Target, a site-specific integrase from Bacillales: MPKPKKHISLDDEEEFTNFYEREQLLQLLDAFKQTSSTMIYTLFHVLAYSGMRKGEALALTWGDINFEENEIRISKAISRGRDSQLYLKTTKTGVVRTISMDQKSMNLLAIWRTEQAKRLETKSPKKQLVFNNRNNDFIQPVQTQKWLQQIFKKFDFPIISTHGLRHTHCSLLFEAGASIKEVQERLGHTDIKTTMDIYTHITKKTKSSTMEKFEAYLKKD

Starting minibinder: MTNKEIIKALKEEIKELEKRQYKVLIMQYNDEEPSDALFEENQRLDELIQEAYEELYEYLKKQ

The predicted pose of the binder on its target:
């Protein structure tokens, strides 16, 4: 069989658009649901709906998941040591954040927890990684992009990096009317100026409504 | 260099790193069996971009 016609030129003058629109994100997650394990689908759904960094997601343990309040505590991330071994690193400057999650993300986590517990023959202790490899150890960070690329090829999605899901979440929060402060608290940014610089960097749309909301926020003070 | 000049340089570095990353992502997509080295390069670029953003954040806090 000849290779698909979907070949992307390396010499494209168009800027890298490293985020999706709402419908593209939903279609991507549906593609993961159709083709991937419960764990992989859950991981990408959580990345999309939380905006956390992949290193933060891959470092989650069940002790970080509050099923009663539908919250995730983000306090650590995977880091690479001198021997190229992965270890847990606490977030800098004590920036621990707790974010509210949608019910579907929490339901997926619960389903995966039950499946994982059966496979590991455990009761999901607080220190057990949420997302684990076959050796019950950290998933290598490169693996998330491998999974994305498989989906892009099979379903012909525009190319983004895993970090592009975080950019997508940020862009969609602003489109949904989230305040700059709300975005900063969710993504772990505390500086209003930094949030605006990042938003301007990652979105090509200049939305008058976004600027009007920013100006209105300033006038309330 | 002033803080404003450093901020501008970091923003340009981030743009350049993101362009390089996009080329790597395209190579992964176009290749039927992309090498592990190509995925490791994307991971290296992810780490460089993250470090540049963290540095940018520290300088923006000083303003």
């Amino acid at each position: 069989m000849p290779k698909p016609k979907k070949h992307i030129s390396l010499d494209d003058e168009e800027e890298f658009t490293n985020f999706y629109e709402r419908e593209q994100l939903l279609q991507l997650l549906d593609a993961f649901k159709q083709t991937s394990s419960t764990m992989i689908y859950t991981l990408f759904h959580v990345l999309a709906y939380s905006g956390m960094r992949k290193g933060e997601a891959l470092a989650l343990t069940w002790g970080d998941i509050n099923f009663e309040e539908n919250e995730i505590r983000i306090s650590k991330a995977i880091s690479r040591g001198r021997d190229s071994q992965l270890y847990l690193k606490t977030t800098k400057t004590g920036v621990v954040r707790t974010i509210s999650m949608d019910q579907k993300s929490m339901n997926l986590l619960a389903i995966w927890r039950t499946e994982q517990a059966k496979r590991l023959e455990t009761k999901s202790p607080k220190k057990q990684l949420v997302f684990n490899n076959r050796n019950n150890d950290f998933i290598q960070p490169v693996q998330t992009q491998k999974w994305l690329q498989q989906i892009f090829k099979k379903f012909d999605f525009p190319i983004i990096s895993t970090h592009g899901l975080r950019h997508t979440h940020c862009s969609l929060l602003f489109e949904a009317g989230a305040s700059i402060k709300e975005v900063q608290e969710r993504l772990g940014h505390t500086d209003i100026k930094t949030t605006m610089d990042i938003y301007t960097h990652i979105t090509k749309k200049t939305k008058s409504s976004t600027m009007e909301k920013f100006e209105a926020y300033l006038k309330k003070d | 260099m002033t803080n404003k000049e450093i901020i501008k340089a970091l923003k340009e570095e981030i743009k350049e790193l993101e362009k390089r990353q996009y080329k790597v992502l395209i190579m992964q997509y176009n290749d039927e069996e992309p090498s592990d080295a190509l995925f490791e390069e994307n991971q290296r670029l992810d780490e460089l971009i993250q470090e540049a953003y963290e540095e940018l954040y520290e300088y923006l806090k000083k303003q």

All structures and binding effects here were predicted rather than measured, and experiments might show otherwise.

## Variant 1

The starting design, the first reference, received Y29H and Q43H, and predicted binding fell sharply. In binder helix 1, Tyr29 had rested against target Lys6, Ile8, Phe152, Lys153 and Ile159. The smaller histidine gave up Phe152 and Lys153, while in helix 2, His43 preserved the glutamine's contacts. This suggested position 29 as the likelier cause.

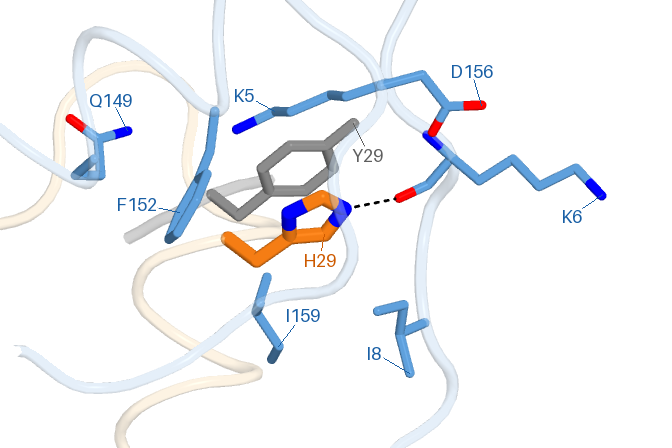
Y29H near target Ile8, Phe152 and Ile159, with the old side chain gray, the new one orange and target residues blue. Throughout, dashed lines are the polar contacts of just the one model drawn; the text counts only contacts that most of the models share.

## Variant 2

The Y29Q, F39Y variant seemed, in the model, to bind far more weakly than the reference. Gln29 made hydrogen bonds but left target Lys6, Ile8 and Lys153. In helix 2, Phe39 had lain across target Val142, Gln145, Lys146 and Gln149, and tyrosine retained only Gln145 and Lys146. The new polar contacts apparently could not replace the lost packing.

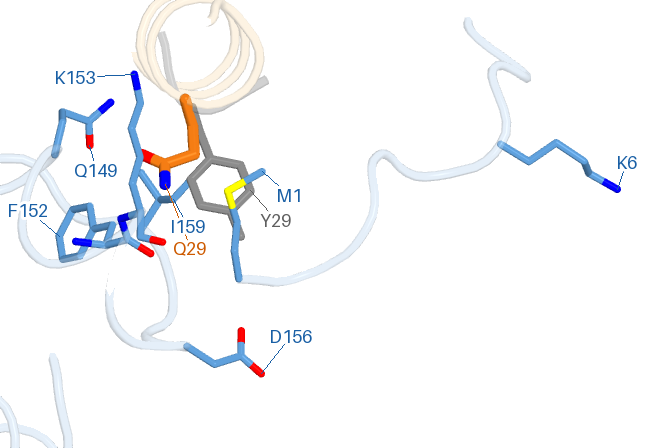
Y29Q beside target Gln149, Phe152 and Ile159.

## Variant 3

The Y22M, F39R variant was dropped, with much poorer predicted binding. Met22 added target Leu10 and Ile159 to the tyrosine's Phe16 contact. Arg39, however, touched only target Lys146, a like charge, whose salt bridge to binder Asp36 disappeared. Repulsion plausibly contributed.

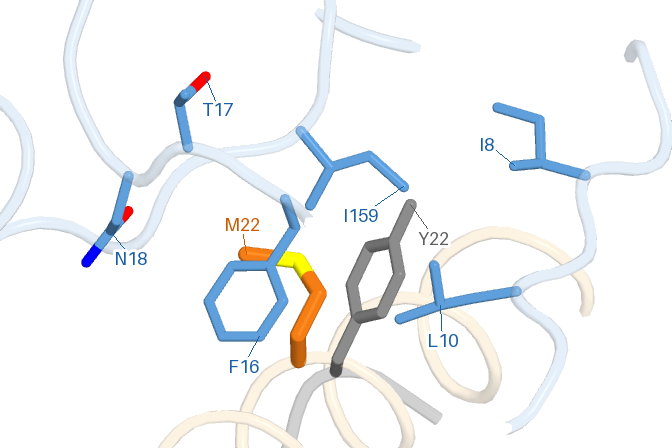
Y22M near target Leu10, Phe16 and Ile159.

## Variant 4

With K11Q and E32Y, predicted affinity stayed at about the reference level, and neither was kept. Binder position 11 had no stable target contact in either form, and loop position 32 only grazed target Lys153 before and after.

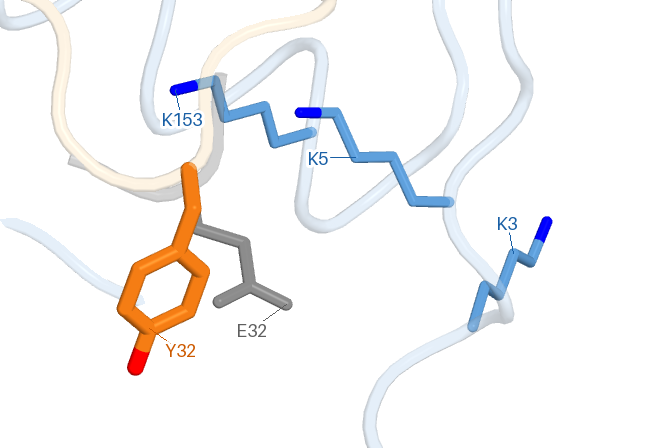
E32Y near target Lys5 and Lys153.

## Variant 5

Y53F with K61R gave no real change in predicted binding and was set aside. Phe53 reached target Lys193 and Met196, where the tyrosine had made no lasting contact, but without evident benefit. Binder position 61 remained out of contact.

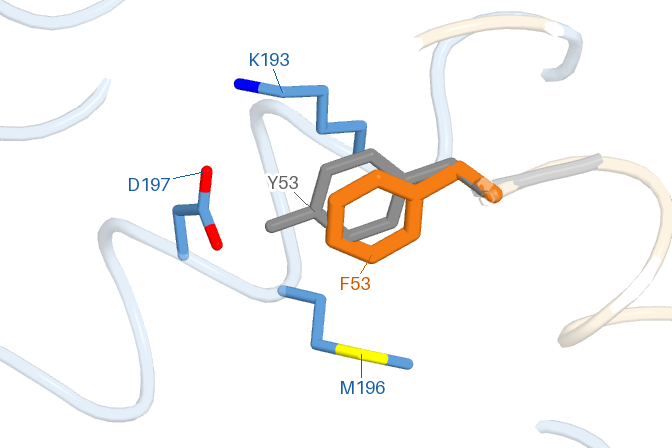
Y53F near target Lys193 and Met196, with the old binder overlaid on the new pose.

## Variant 6

Per the model, E40Y with L60F probably left recognition intact, and the reference stood. Tyr40 kept the glutamate's contact with target Val142 and added Arg80. Phe60, like the leucine, found no consistent partner.

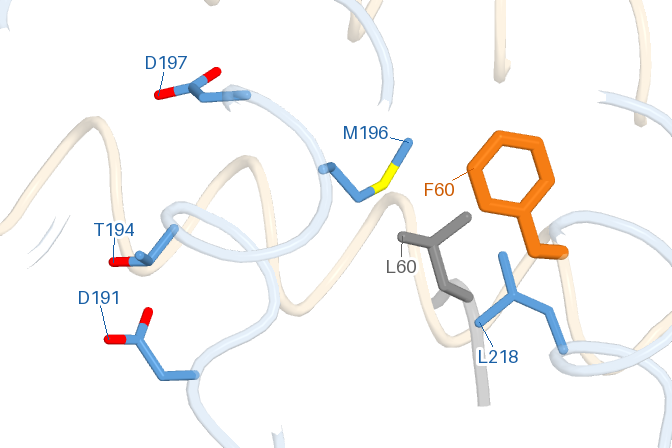
L60F near target Thr194 and Met196.

## Variant 7

Y22W and D31P were introduced, and severe impairment of binding was predicted. Tyr22 had touched target Phe16, and the backbone of Asp31 had hydrogen-bonded to target Lys153. The variant could not be placed reliably, so its contacts were unknown. Tryptophan's bulk or proline's constraint on the loop might have been responsible.

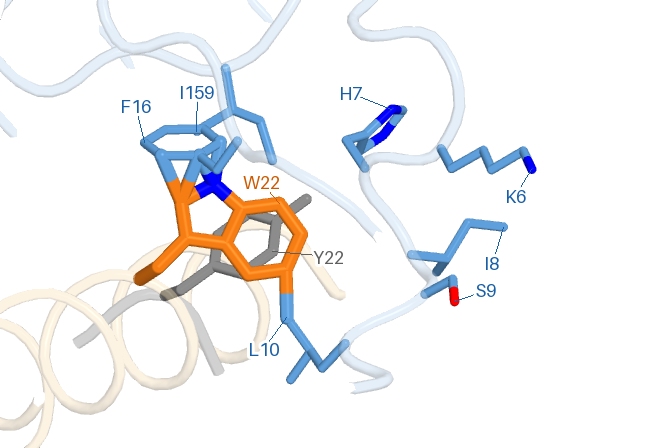
Y22W near target Ile8, Leu10 and Phe16.

## Variant 8

The E18W, L25M variant appeared to bind less strongly in the prediction and was discarded. Trp18 engaged target Phe16 and Asn18, where glutamate had only brushed Phe16. Leu25 had nestled among target Phe16, Gln145, Ile159 and Ser161, whereas methionine lost Phe16 and Gln145 and gained Ile160. The unbranched chain may have fitted less well.

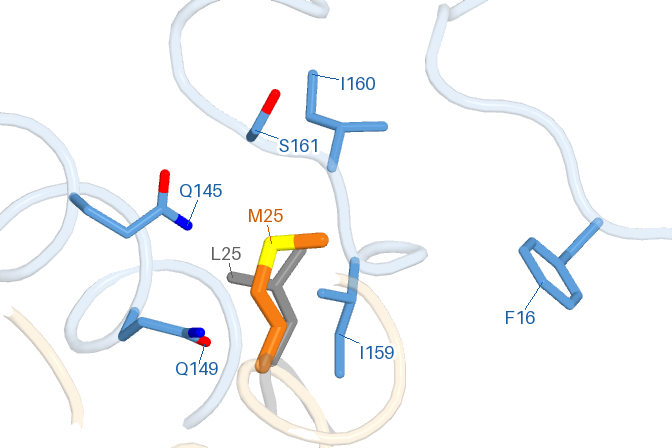
L25M among target Phe16, Gln145, Ile159 and Ile160.

## Variant 9

The E18D, P34N variant was rejected, its computed binding far weaker. Asp18 sat near target Asp197, a potentially repulsive pairing, and Asn34 lost the proline's faint contact with target Lys153. Backbone hydrogen bonds from binder Leu25 and Asp31 also vanished, perhaps because removing proline loosened the loop.

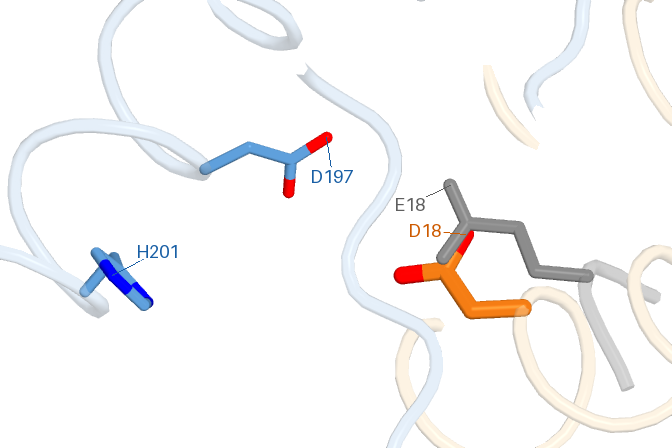
E18D near target Asp197 and His201.

## Variant 10

Under Y29F and F39L, predicted affinity was greatly diminished. Phe29 preserved all the tyrosine's packing partners, but Leu39 lost target Gln145 and Gln149. The missing ring at position 39 was the likelier explanation, although a role for the Tyr29 hydroxyl was not excluded.

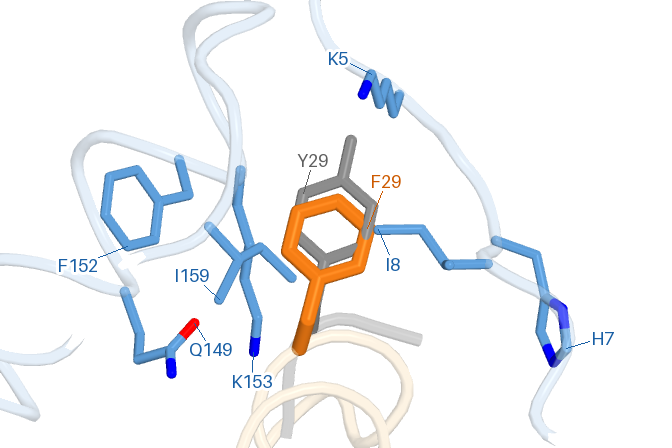
Y29F among target Ile8, Phe152, Lys153 and Ile159.

## Variant 11

K23E with L25Q made a much worse predicted binder. Lys23 had only skimmed target Leu10, while Leu25 had been central to the interface. No trustworthy binding arrangement emerged, possibly because a polar amide was ill suited to the surface around target Phe16 and Ile159.

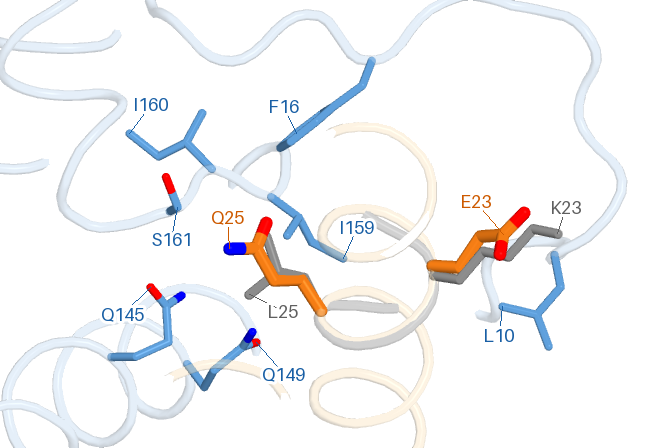
L25Q and K23E near target Leu10, Phe16 and Ile159, with the variant overlaid on the earlier design's pose.

## Variant 12

According to the model, E18Q with L25G probably impaired recognition heavily. Gln18 grazed target Phe16 as glutamate had. Gly25 kept the backbone hydrogen bond to target Gln149 but none of the leucine's packing, and glycine may also have destabilized the helix.

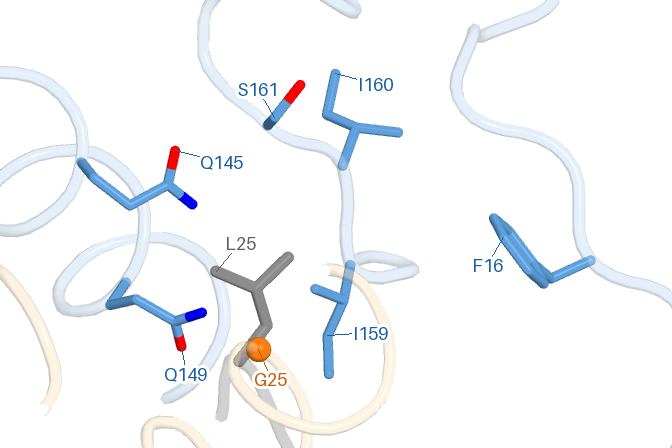
L25G near target Phe16, Gln149 and Ile159.

## Variant 13

The substitutions Y22L and L25A had no net effect on predicted binding and were not retained. Ala25 also lost the leucine's packing, but the binder shifted, and Leu22 reached target Leu10 and Ile160 as well as Phe16. Binder Ile26 picked up target Ile159. Neighbors thus seemed able to compensate for a small, helix-friendly residue at position 25.

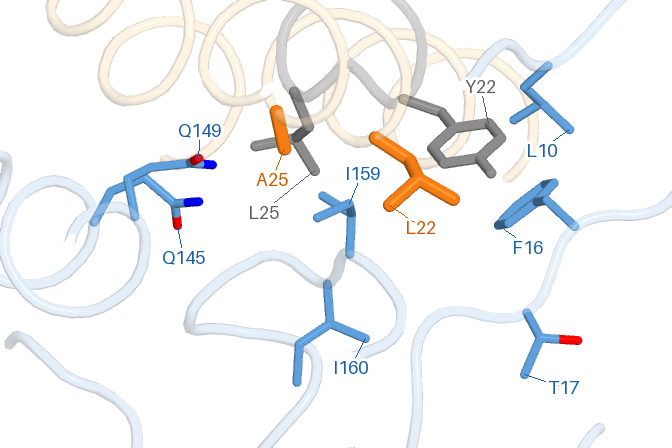
L25A and Y22L near target Leu10, Phe16, Ile159 and Ile160.

## Variant 14

The M27I, F39N variant was modelled as binding far less strongly than the reference. Ile27 maintained the methionine's contact with target Leu10. Asn39 held only target Lys146, and binder Asp36 lost its salt bridge, again implicating the removal of Phe39.

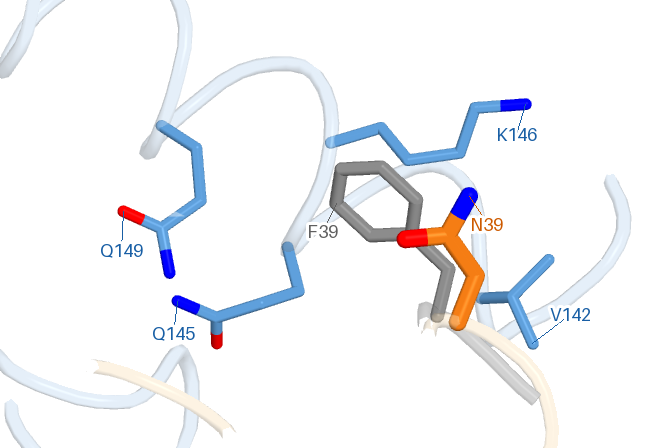
F39N near target Val142, Gln145, Lys146 and Gln149.

## Variant 15

The Q50E, L60M variant was a keeper, with better predicted binding, and became the reference. In helix 2, Gln50 had scarcely reached target Arg53, whereas glutamate formed a salt bridge with target Lys92. Met60 met target Met196, where leucine had lacked a partner. Either the charge pairing or the flexible nonpolar chain could have helped.

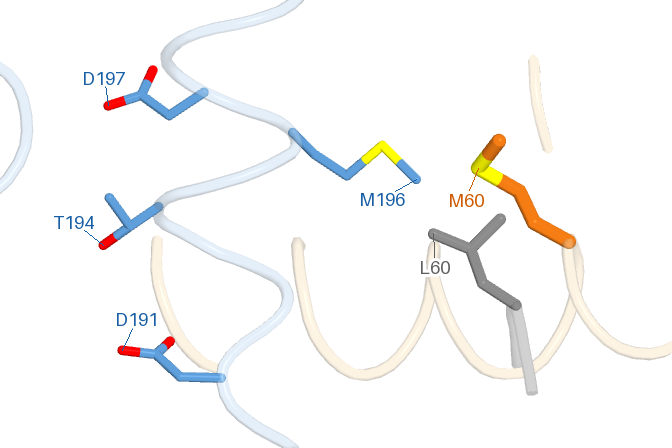
L60M near target Thr194 and Met196.

## Variant 16

With E50R and Y53L, the new reference's predicted affinity was roughly retained, and neither was adopted. Arg50 traded the salt bridge for a like charge nearby, target Lys89. Tyr53 in this reference touched target Lys193 and hydrogen-bonded to Asp197, and leucine kept only Lys193. New contacts from binder Lys11 and Ile14 to Lys193 may have offset the losses.

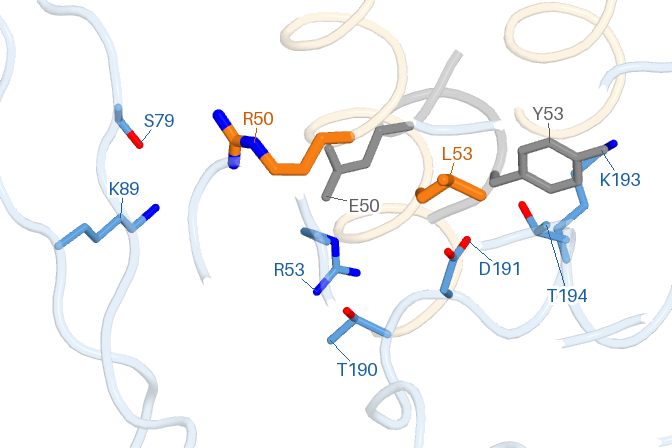
Y53L and E50R near target Arg53, Lys89 and Lys193.

## Variant 17

Y22H with Y53Q yielded a better predicted binder, and both were carried forward. His22 kept the contact with target Phe16. Gln53 lay against target Asp191 and hydrogen-bonded to Thr194 and the Lys193 backbone, suggesting that an amide suited this polar spot better than a ring. An apparent clash of charges between binder Glu18 and target Asp197 also disappeared. Neither substitution was tested alone.

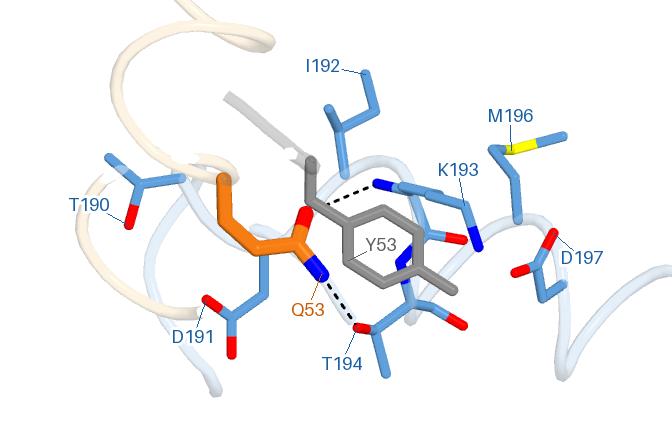
Y53Q beside target Asp191, Lys193 and Thr194.

## Final design

The best design carried Y22H, Q50E, Y53Q and L60M. It was predicted to bind far better than the start, through a confidently modelled interface.

Final sequence: MTNKEIIKALKEEIKELEKRQHKVLIMQYNDEEPSDALFEENQRLDELIEEAQEELYEYMKKQ

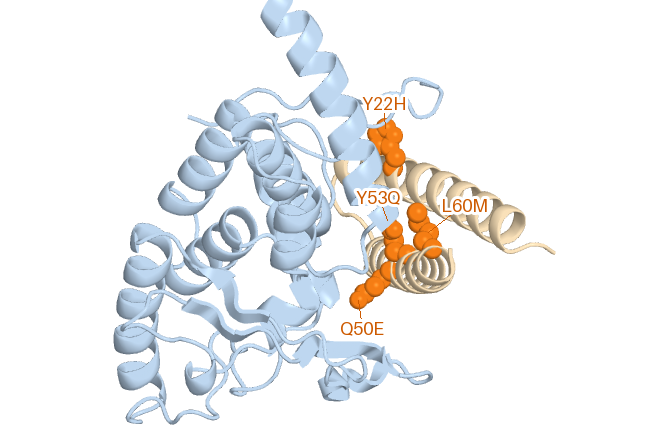
The final complex, with the target pale blue, the binder pale orange and side chains that differ from the start as orange spheres.

## What the predictions favored

The predictions favored preserving binder Tyr29 against target Ile8, Phe152, Lys153 and Ile159, and binder Phe39 against target Gln145, Lys146 and Gln149. Every variant replacing either fared far worse, though each carried a second substitution. Binder Leu25 was the safest choice beside target Ile159, with alanine tolerated alongside Leu22. Binder Ile26 and Met27 covered target Leu10, while Gln28 and Asn30 supplied hydrogen bonds.

Along helix 2, acidic side chains suited the basic target surface. In the final model, binder Asp36 paired with target Lys146, Glu40 and Glu47 with Arg80, Asp46 with Lys54, and Glu50 with Arg53, though the last pairing did not appear essential. Farther along, the preferred designs had a hydrogen-bonding glutamine at binder position 53 and methionine at 60, which ended up against target Ile192.

The predictions argued against glycine or glutamine at binder position 25, positive charge at 39, and, less certainly, tryptophan at 22 or changes to proline placement in the connecting loop. Extra contacts at the margins did not by themselves improve predicted binding.